This site on the ribbon-helix-helix CopG domain-containing protein from Chromatiaceae is largely a loop, flanked by helices. Its exposed backbone and mixture of polar and greasy side chains ask a nanobody to replace bound water with well-placed hydrogen bonds and close packing. All structures and outcomes here come from comparing computed models, and none is measured.

Target: MKTTVRMTSAMRESLRNAAKAYGGKGKSRWVREALEALNADDPCLTTVGHGESAFVPECSDQVILGPGDSDLLEQMVARIRKQDPLAEGVQSQILRAAIRGRLQRST

Starting nanobody: DVQLVESGGGLVQPGGSLRLSCAYSGSTFGISAMDWYRQAPGKERELVAGIFRRGSTYADSTNYADSVKGRFTISRDSAKNTVYLQMNSLKPEDTAVYYCNAFVRLSGRAQYYWGQGTQVTVSS

Predicted starting complex, target first:
Amino acid sequence: MKTTVRMTSAMRESLRNAAKAYGGKGKSRWVREALEALNADDPCLTTVGHGESAFVPECSDQVILGPGDSDLLEQMVARIRKQDPLAEGVQSQILRAAIRGRLQRST
Amino acid sequence: DVQLVESGGGLVQPGGSLRLSCAYSGSTFGISAMDWYRQAPGKERELVAGIFRRGSTYADSTNYADSVKGRFTISRDSAKNTVYLQMNSLKPEDTAVYYCNAFVRLSGRAQYYWGQGTQVTVSS
Repeated sequence: MKTTVRMTSAMRESLRNAAKAYGGKGKSRWVREALEALNADDPCLTTVGHGESAFVPECSDQVILGPGDSDLLEQMVARIRKQDPLAEGVQSQILRAAIRGRLQRST
Repeated sequence: DVQLVESGGGLVQPGGSLRLSCAYSGSTFGISAMDWYRQAPGKERELVAGIFRRGSTYADSTNYADSVKGRFTISRDSAKNTVYLQMNSLKPEDTAVYYCNAFVRLSGRAQYYWGQGTQVTVSS
């Protein structure tokens, strides 16, 4: 499944640099691993939205999710929407938290 | 609701040090991160340092703006419900109002709480 993640240009550059070791299509693999790590490390999704009080994404990137990771993302969205049914942009917010978390661990 | 009170700001010479404190109280269940921001005159508020936990088994994680790495240290004393920002080797460019921020991710909703700020002035 192709998914668009809204983000800052700084995050997009950092993501693309971090994924270089995986080769030409490695960005999607890197993000899939980040999503799985978020689930393992932050199962209550407490880091989703961290630092985003006045967030304005100026660009985006595309990520391809396999069926298992697509189902996982849907479950995470449902968890957040259970408490905030009108939340918008939750999918990108979760994926940004996954990306941010992995980048922070790499440093 | 979460209440945040900053203290420890003041006037200091270049090269000096200050320690900021942020005492948090109220409904502190669900605080996922505590962050320090600063805002200089005519500039947008920027993240300086953050302290957060990803899960129940991990120690606190920290991050820093590039401009303060190696000079500033964020820390937390859970027994006192206080977060500190130790600022060493201060420069005139560090002059700003410093704000404490609590990030709460309770029940799937993101909430952001701010203190009133404390002034830090680095001048000879």

Numbering is sequential along each chain, and residues are the nanobody's unless marked as the target's. The parent sequence is the best design so far.

## Trial 1

Q: Ser32 hydrogen-bonds to target Thr46's backbone, and Gly108 grazes target Ile80 and Gln83. What's the binding outcome of Ser32 to Thr with Gly108 to Tyr?

A: A predicted reduction. No reliable pose emerges to explain it.

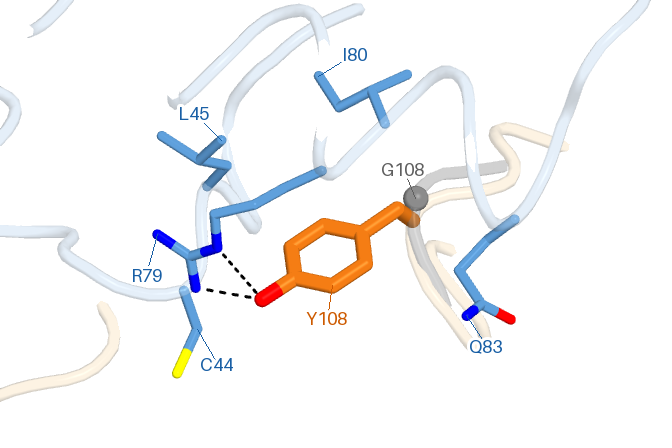
Gly108 to Tyr by target Cys44, Leu45 and Ile80, with the old side chain gray, the new orange and the target blue. Here and below, any dashes link polar atoms that lie close in one sampled model; the description keeps to bonds found in a majority of the models.

## Trial 2

Q: Ala33 packs against target His50, Gly55 skims target Asp41, and Ser107 meets target Gln83. Do Ala33 to Met, Gly55 to Ser and Ser107 to Gln leave binding intact?

A: No, they badly impair predicted binding, leaving placement uncertain. Each adds bulk, so crowding is possible.

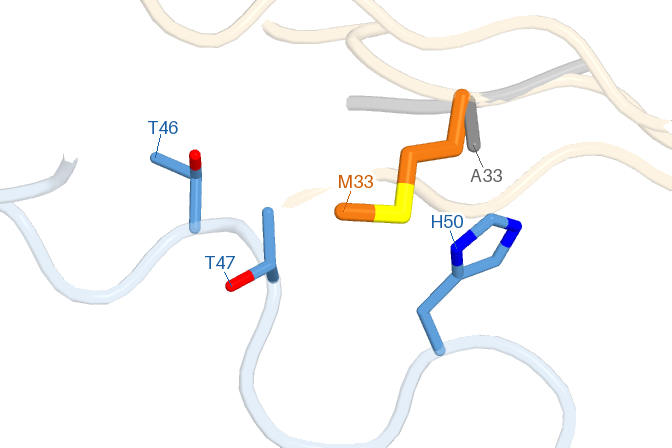
Ala33 to Met, overlaid on the parent's pose, by target Thr46, Thr47 and His50.

## Trial 3

Q: Phe52 rests on target His50, while Gly108 grazes target Ile80 and Gln83. Any binding benefit from Phe52 to Asn with Gly108 to Tyr?

A: None. The pair is a large predicted liability, with no dependable structure to interpret.

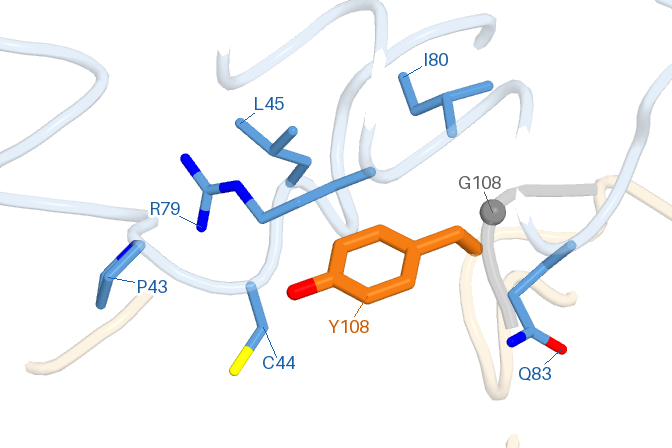
Gly108 to Tyr by target Cys44, Leu45 and Ile80.

## Trial 4

Q: Phe52 lies against target His50, and Ala110 has no lasting contact. What's the outcome of Phe52 to Leu with Ala110 to Tyr?

A: A steep predicted reduction. The pose is uncertain, and neither mutation can be singled out.

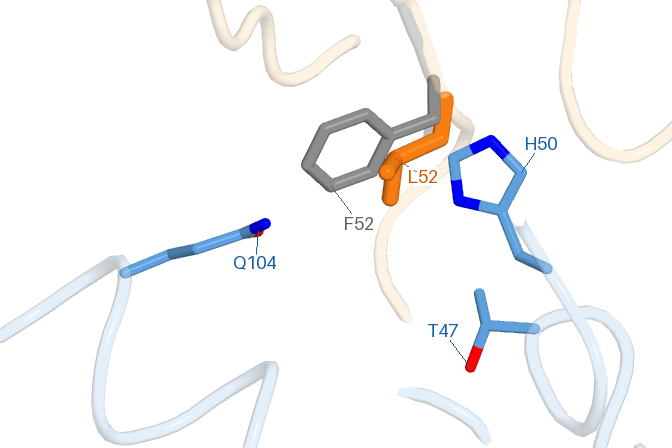
Phe52 to Leu by target Thr47, His50 and Gln104.

## Trial 5

Q: Arg53 brushes target Thr46 and Thr47. Tyr112 hydrogen-bonds to target Gly49's backbone and packs along target Glu52 and Ser53. Do Arg53 to Asp and Tyr112 to Phe preserve binding?

A: No, predicted binding falls sharply, without a settled pose. The charge reversal or the lost hydroxyl could be responsible.

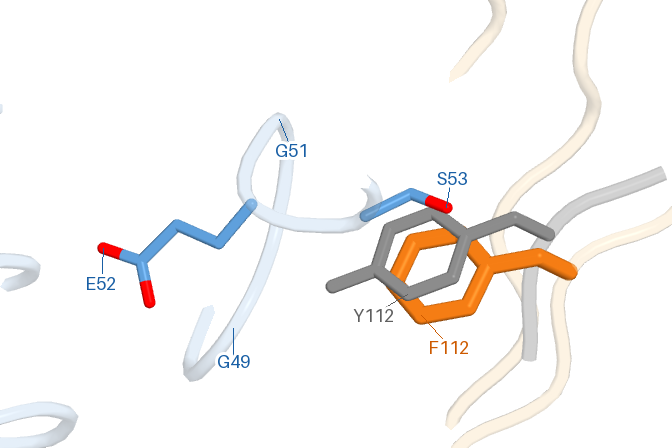
Tyr112 to Phe by target Gly49, Glu52 and Ser53.

## Trial 6

Q: Ser32 bonds to target Thr46, Gly108 grazes target Ile80 and Gln83, and Tyr112 covers target Gly49, Glu52 and Ser53. Any benefit from Ser32 to Thr, Gly108 to Tyr and Tyr112 to Ile?

A: Yes, a predicted benefit, and all three enter the parent sequence. Thr32 hydrogen-bonds to target His50, and Tyr108 packs among target Cys44, Leu45, Arg79, Ile80 and Gln83. Ile112 rests on target Ser53, while framework Tyr37 gains hydrogen bonds to the backbone of target Glu52 and Ser53. Arg105 loses its bond to target Gln93.

Only Ile112 separates this from trial 1, so it makes the difference in this background, perhaps by letting the target loop approach the framework.

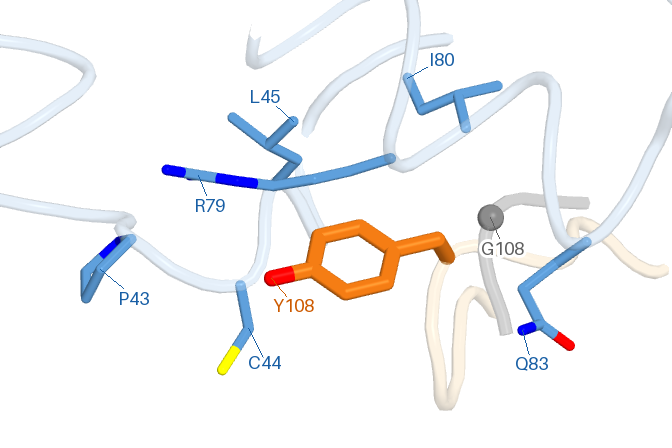
Gly108 to Tyr by target Cys44, Leu45, Arg79, Ile80 and Gln83.

## Trial 7

Q: Phe52 now touches target Gln104, Phe103 covers target Val48, Gly49 and His50, and Ser107 skims target Gln83. What comes of Phe52 to Leu, Phe103 to Leu and Ser107 to Thr?

A: A large predicted reduction, with no trustworthy pose. Leucine may fit the loop less well than a flat ring, though that mutation is not isolated.

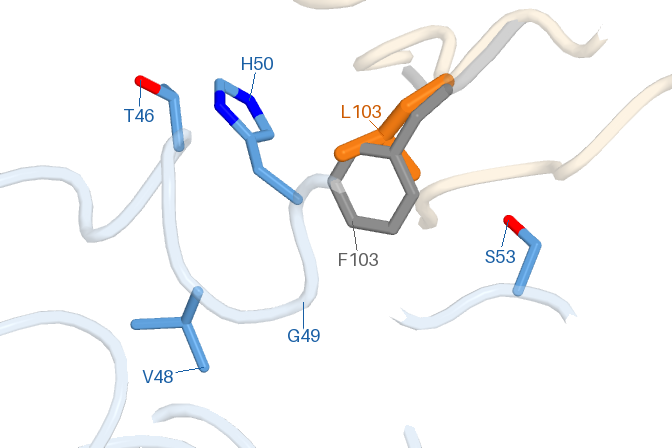
Phe103 to Leu, overlaid on the parent's pose, by target Val48, Gly49 and His50.

## Trial 8

Q: Phe52 leans on target Gln104, and Leu106 makes no steady contact. Do Phe52 to Asn and Leu106 to Val leave binding intact?

A: Yes, and they greatly improve it in the model, so both are kept. Asn52 packs against target His50, Val106 stays clear, and Tyr37 loses its bond to target Glu52. A small polar group may suit the histidine's surroundings, but Asn52 also appears in unsuccessful trial 3, so context seems to matter.

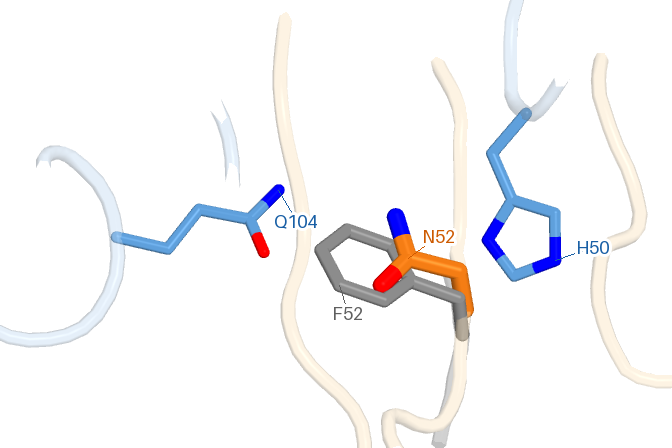
Phe52 to Asn by target His50 and Gln104.

## Trial 9

Q: Asp35 grazes target Gly51, Arg54 grazes target Thr47, Gln104 and Arg105, and Tyr108 nestles by target Leu45 and Ile80. Any benefit from Asp35 to Leu, Arg54 to His and Tyr108 to Glu?

A: None. They are a severe predicted liability, and the pose is unresolved. Putting a charge into a partly greasy patch is one plausible cost.

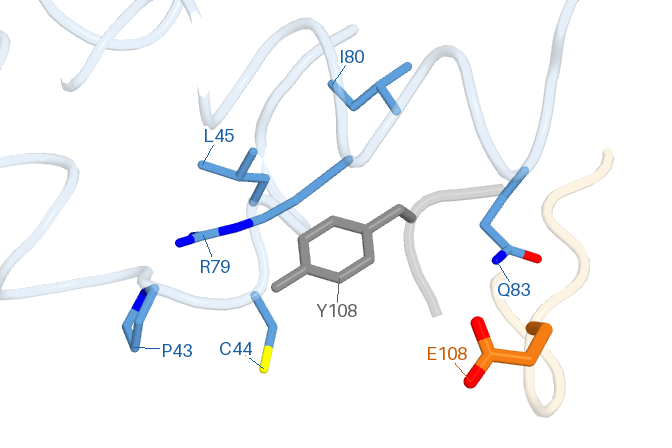
Tyr108 to Glu, overlaid on the parent's pose, by target Cys44, Leu45 and Ile80.

## Trial 10

Q: Asn52 meets target His50, Tyr58 has no steady partner, and Phe103 covers target Val48 through His50. What's the outcome of Asn52 to His, Tyr58 to Val and Phe103 to Gly?

A: A large predicted reduction, without a credible pose. Removing the Phe103 ring probably leaves a gap against the loop.

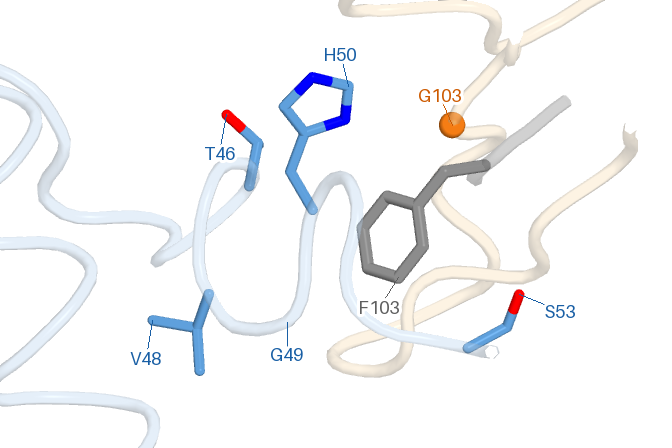
Phe103 to Gly by target Val48, Gly49 and His50.

## Trial 11

Q: Asn52 touches target His50, Tyr58 lacks a steady contact, and Tyr108 packs around target Leu45 and Ile80. Does binding survive Asn52 to Phe, Tyr58 to Glu and Tyr108 to Gly?

A: It is predicted to suffer heavily. Phe52 still meets target His50, Glu58 brushes the like-charged target Asp41, and Gly108 only skims target Ile80, Gln83 and Asp84. The vacated tyrosine patch likely contributes.

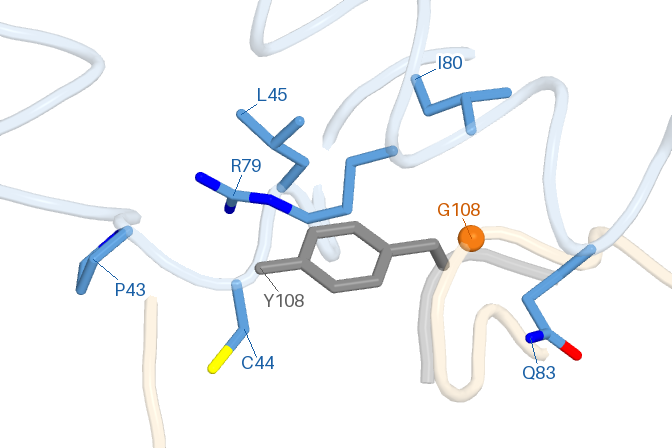
Tyr108 to Gly by target Cys44, Leu45 and Ile80.

## Trial 12

Q: Arg53 brushes target Thr47 and His50, Tyr58 has no regular contact, and Ile112 rests on target Ser53. Any benefit from Arg53 to Leu, Tyr58 to Phe and Ile112 to Val?

A: None, and the predicted loss is large. Val112 keeps its contact, Leu53 and Phe58 have no steady partners, and Asn52 slips off target His50. These modest shifts hardly explain the size of the drop.

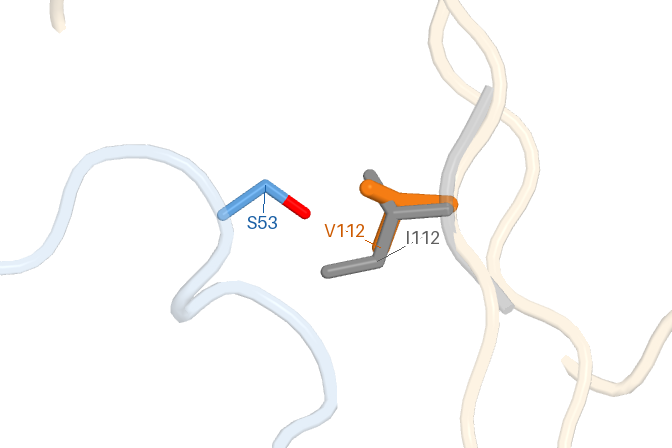
Ile112 to Val by target Ser53.

## Trial 13

Q: Arg53 skims target Thr47 and His50. Arg105 hydrogen-bonds to the backbone of target Leu45 and Val48 and packs on target Thr46. What follows from Arg53 to His with Arg105 to Asn?

A: A sharp predicted reduction, with placement in doubt. Asparagine is probably too short to reach the backbone that arginine holds.

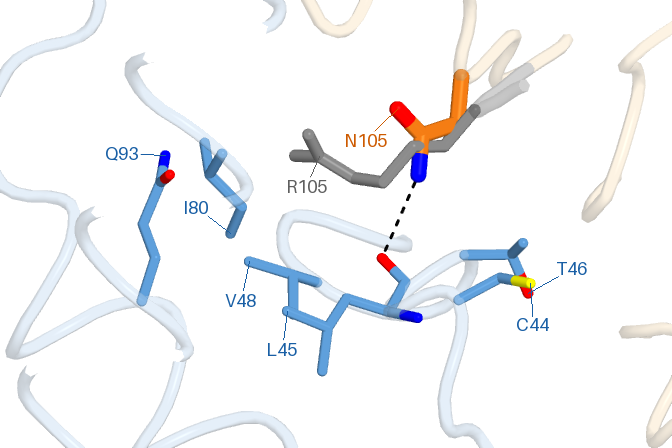
Arg105 to Asn by target Leu45, Thr46 and Val48.

## Trial 14

Q: Neither Gly30 nor Val104 steadily touches the target. Do Gly30 to Ser and Val104 to Glu leave binding intact?

A: Yes, and predicted binding improves, so both join the parent sequence. Neither makes a steady contact, but Tyr58 gains packing on target Arg105, and the nanobody's Arg105 on target Leu45. The effect may be indirect, through loop shape.

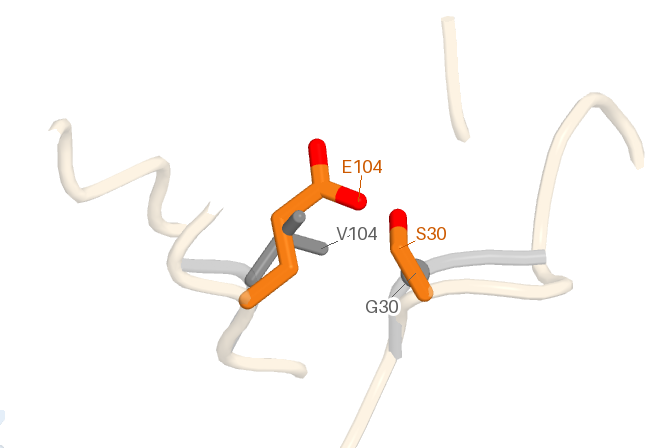
Gly30 to Ser and Val104 to Glu, with no target residue near enough to draw.

## Trial 15

Q: Thr32 hydrogen-bonds to target Thr46 and His50, and Asn52 touches that histidine. Arg54 now forms a salt bridge with target Asp41, despite lying near target Arg105. Any benefit from Thr32 to Asn, Asn52 to Phe and Arg54 to Asp?

A: None. They are a predicted liability. Asn32 only grazes target His50, Phe52 packs on target His50 and Gln104, Asp54 disengages, and Tyr58 loses target Asp41 and Arg105. The lost polar bonds likely outweigh any relief from repulsion between the arginines.

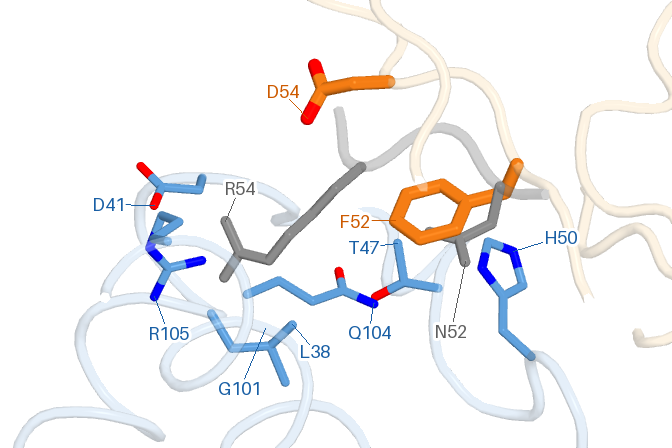
Arg54 to Asp and Asn52 to Phe by target Asp41, His50, Gln104 and Arg105.

## Trial 16

Q: Asn52 contacts target His50, and Arg54 pairs with target Asp41. What's the outcome of Asn52 to Met with Arg54 to Thr?

A: A large predicted reduction. Met52 keeps the histidine contact and Ser61 gains a bond to target Gln104, but Thr54 disengages, Tyr58 leaves target Asp41, and Thr32 loses its bond to target Thr46. As in trial 15, giving up the aspartate seems costly.

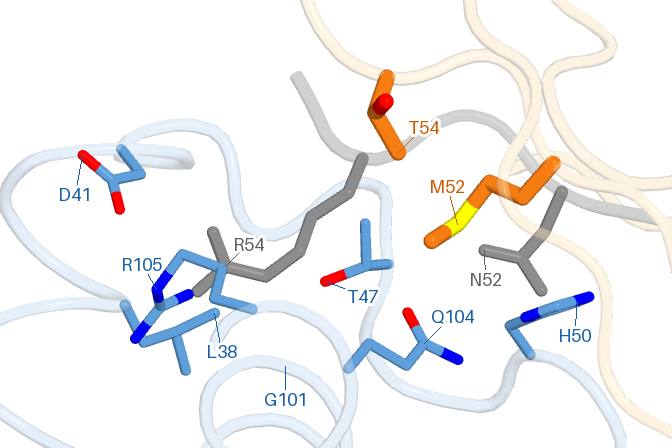
Arg54 to Thr and Asn52 to Met by target Asp41, His50 and Arg105.

## Trial 17

Q: Ala33 sits against target His50, and Arg109 hydrogen-bonds to target Gln83's backbone. Do Ala33 to Met and Arg109 to Leu preserve binding?

A: No, they strongly impair it in the model. Met33 packs on target Thr47 and His50, Leu109 meets target Asp84 without the backbone bond, and Asp35 bonds to target His50. Thr32 and Tyr58 lose their hydrogen bonds, suggesting that methionine displaces its neighbors.

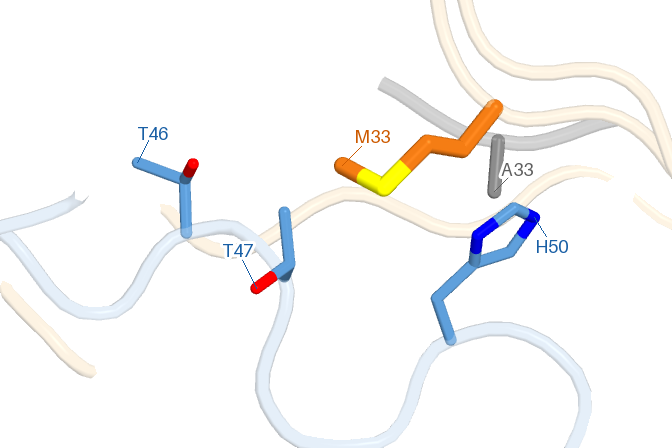
Ala33 to Met by target Thr46, Thr47 and His50.

## Trial 18

Q: Thr32 bonds to target Thr46 and His50, Arg53 brushes target Thr47 and His50, and Phe103 covers target Val48 through His50. Any benefit from Thr32 to Ser, Arg53 to Gly and Phe103 to Tyr?

A: None, with a large predicted loss. Tyr103 retains the packing and adds a bond to target Val48's backbone, but Ser32 bonds only to target His50, Gly53 barely reaches it, and Arg105 loses packing on target Leu45. Glycine may loosen the nanobody's loop, though the cause is not isolated.

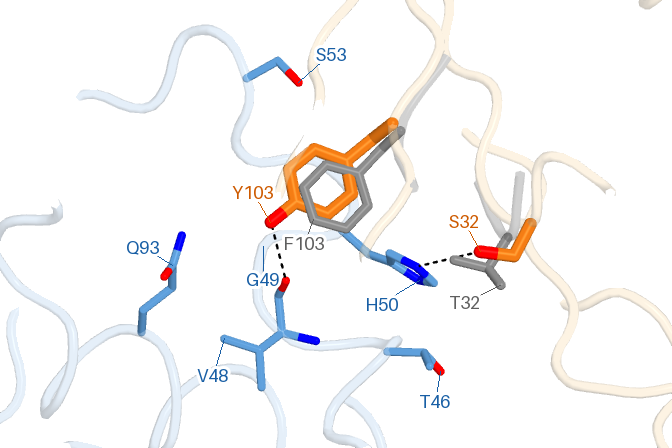
Phe103 to Tyr and Thr32 to Ser by target Thr46, Val48, Gly49 and His50.

## What this target wants

The best design comes from trial 14 and is predicted to bind far better than the start, with a confidently modelled interface. It carries Ser30, Thr32, Asn52, Glu104, Val106, Tyr108 and Ile112.

Final nanobody: DVQLVESGGGLVQPGGSLRLSCAYSGSTFSITAMDWYRQAPGKERELVAGINRRGSTYADSTNYADSVKGRFTISRDSAKNTVYLQMNSLKPEDTAVYYCNAFERVSYRAQIYWGQGTQVTVSS

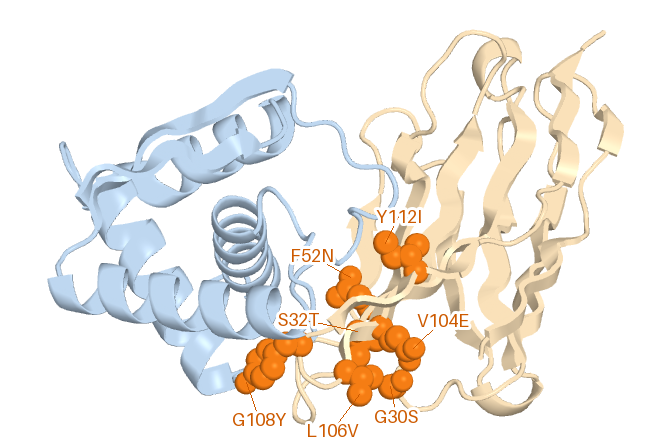
The final complex, with the target pale blue, the nanobody pale orange and the changed side chains as orange spheres.

The predictions favor a close grip on the target loop from Leu45 to Ser53: Arg105 reaching its backbone, a flat Phe103 over it, and compact Thr32, Ala33 and Asn52 around target His50. At the loop's end, they favor aliphatic Ile112, with framework Tyr37 bonding to the backbone. On the flanks, they favor aromatic Tyr108 by target Leu45 and Ile80, Arg109 bonding to target Gln83, and Arg54 and Tyr58 engaging target Asp41.

Designs fare worse in the models when they enlarge Ala33, replace Arg53, Arg54 or Arg105, or remove the ring at 103 or 108. Because mutations come in groups, these preferences are inferences, and they can depend on the surrounding sequence.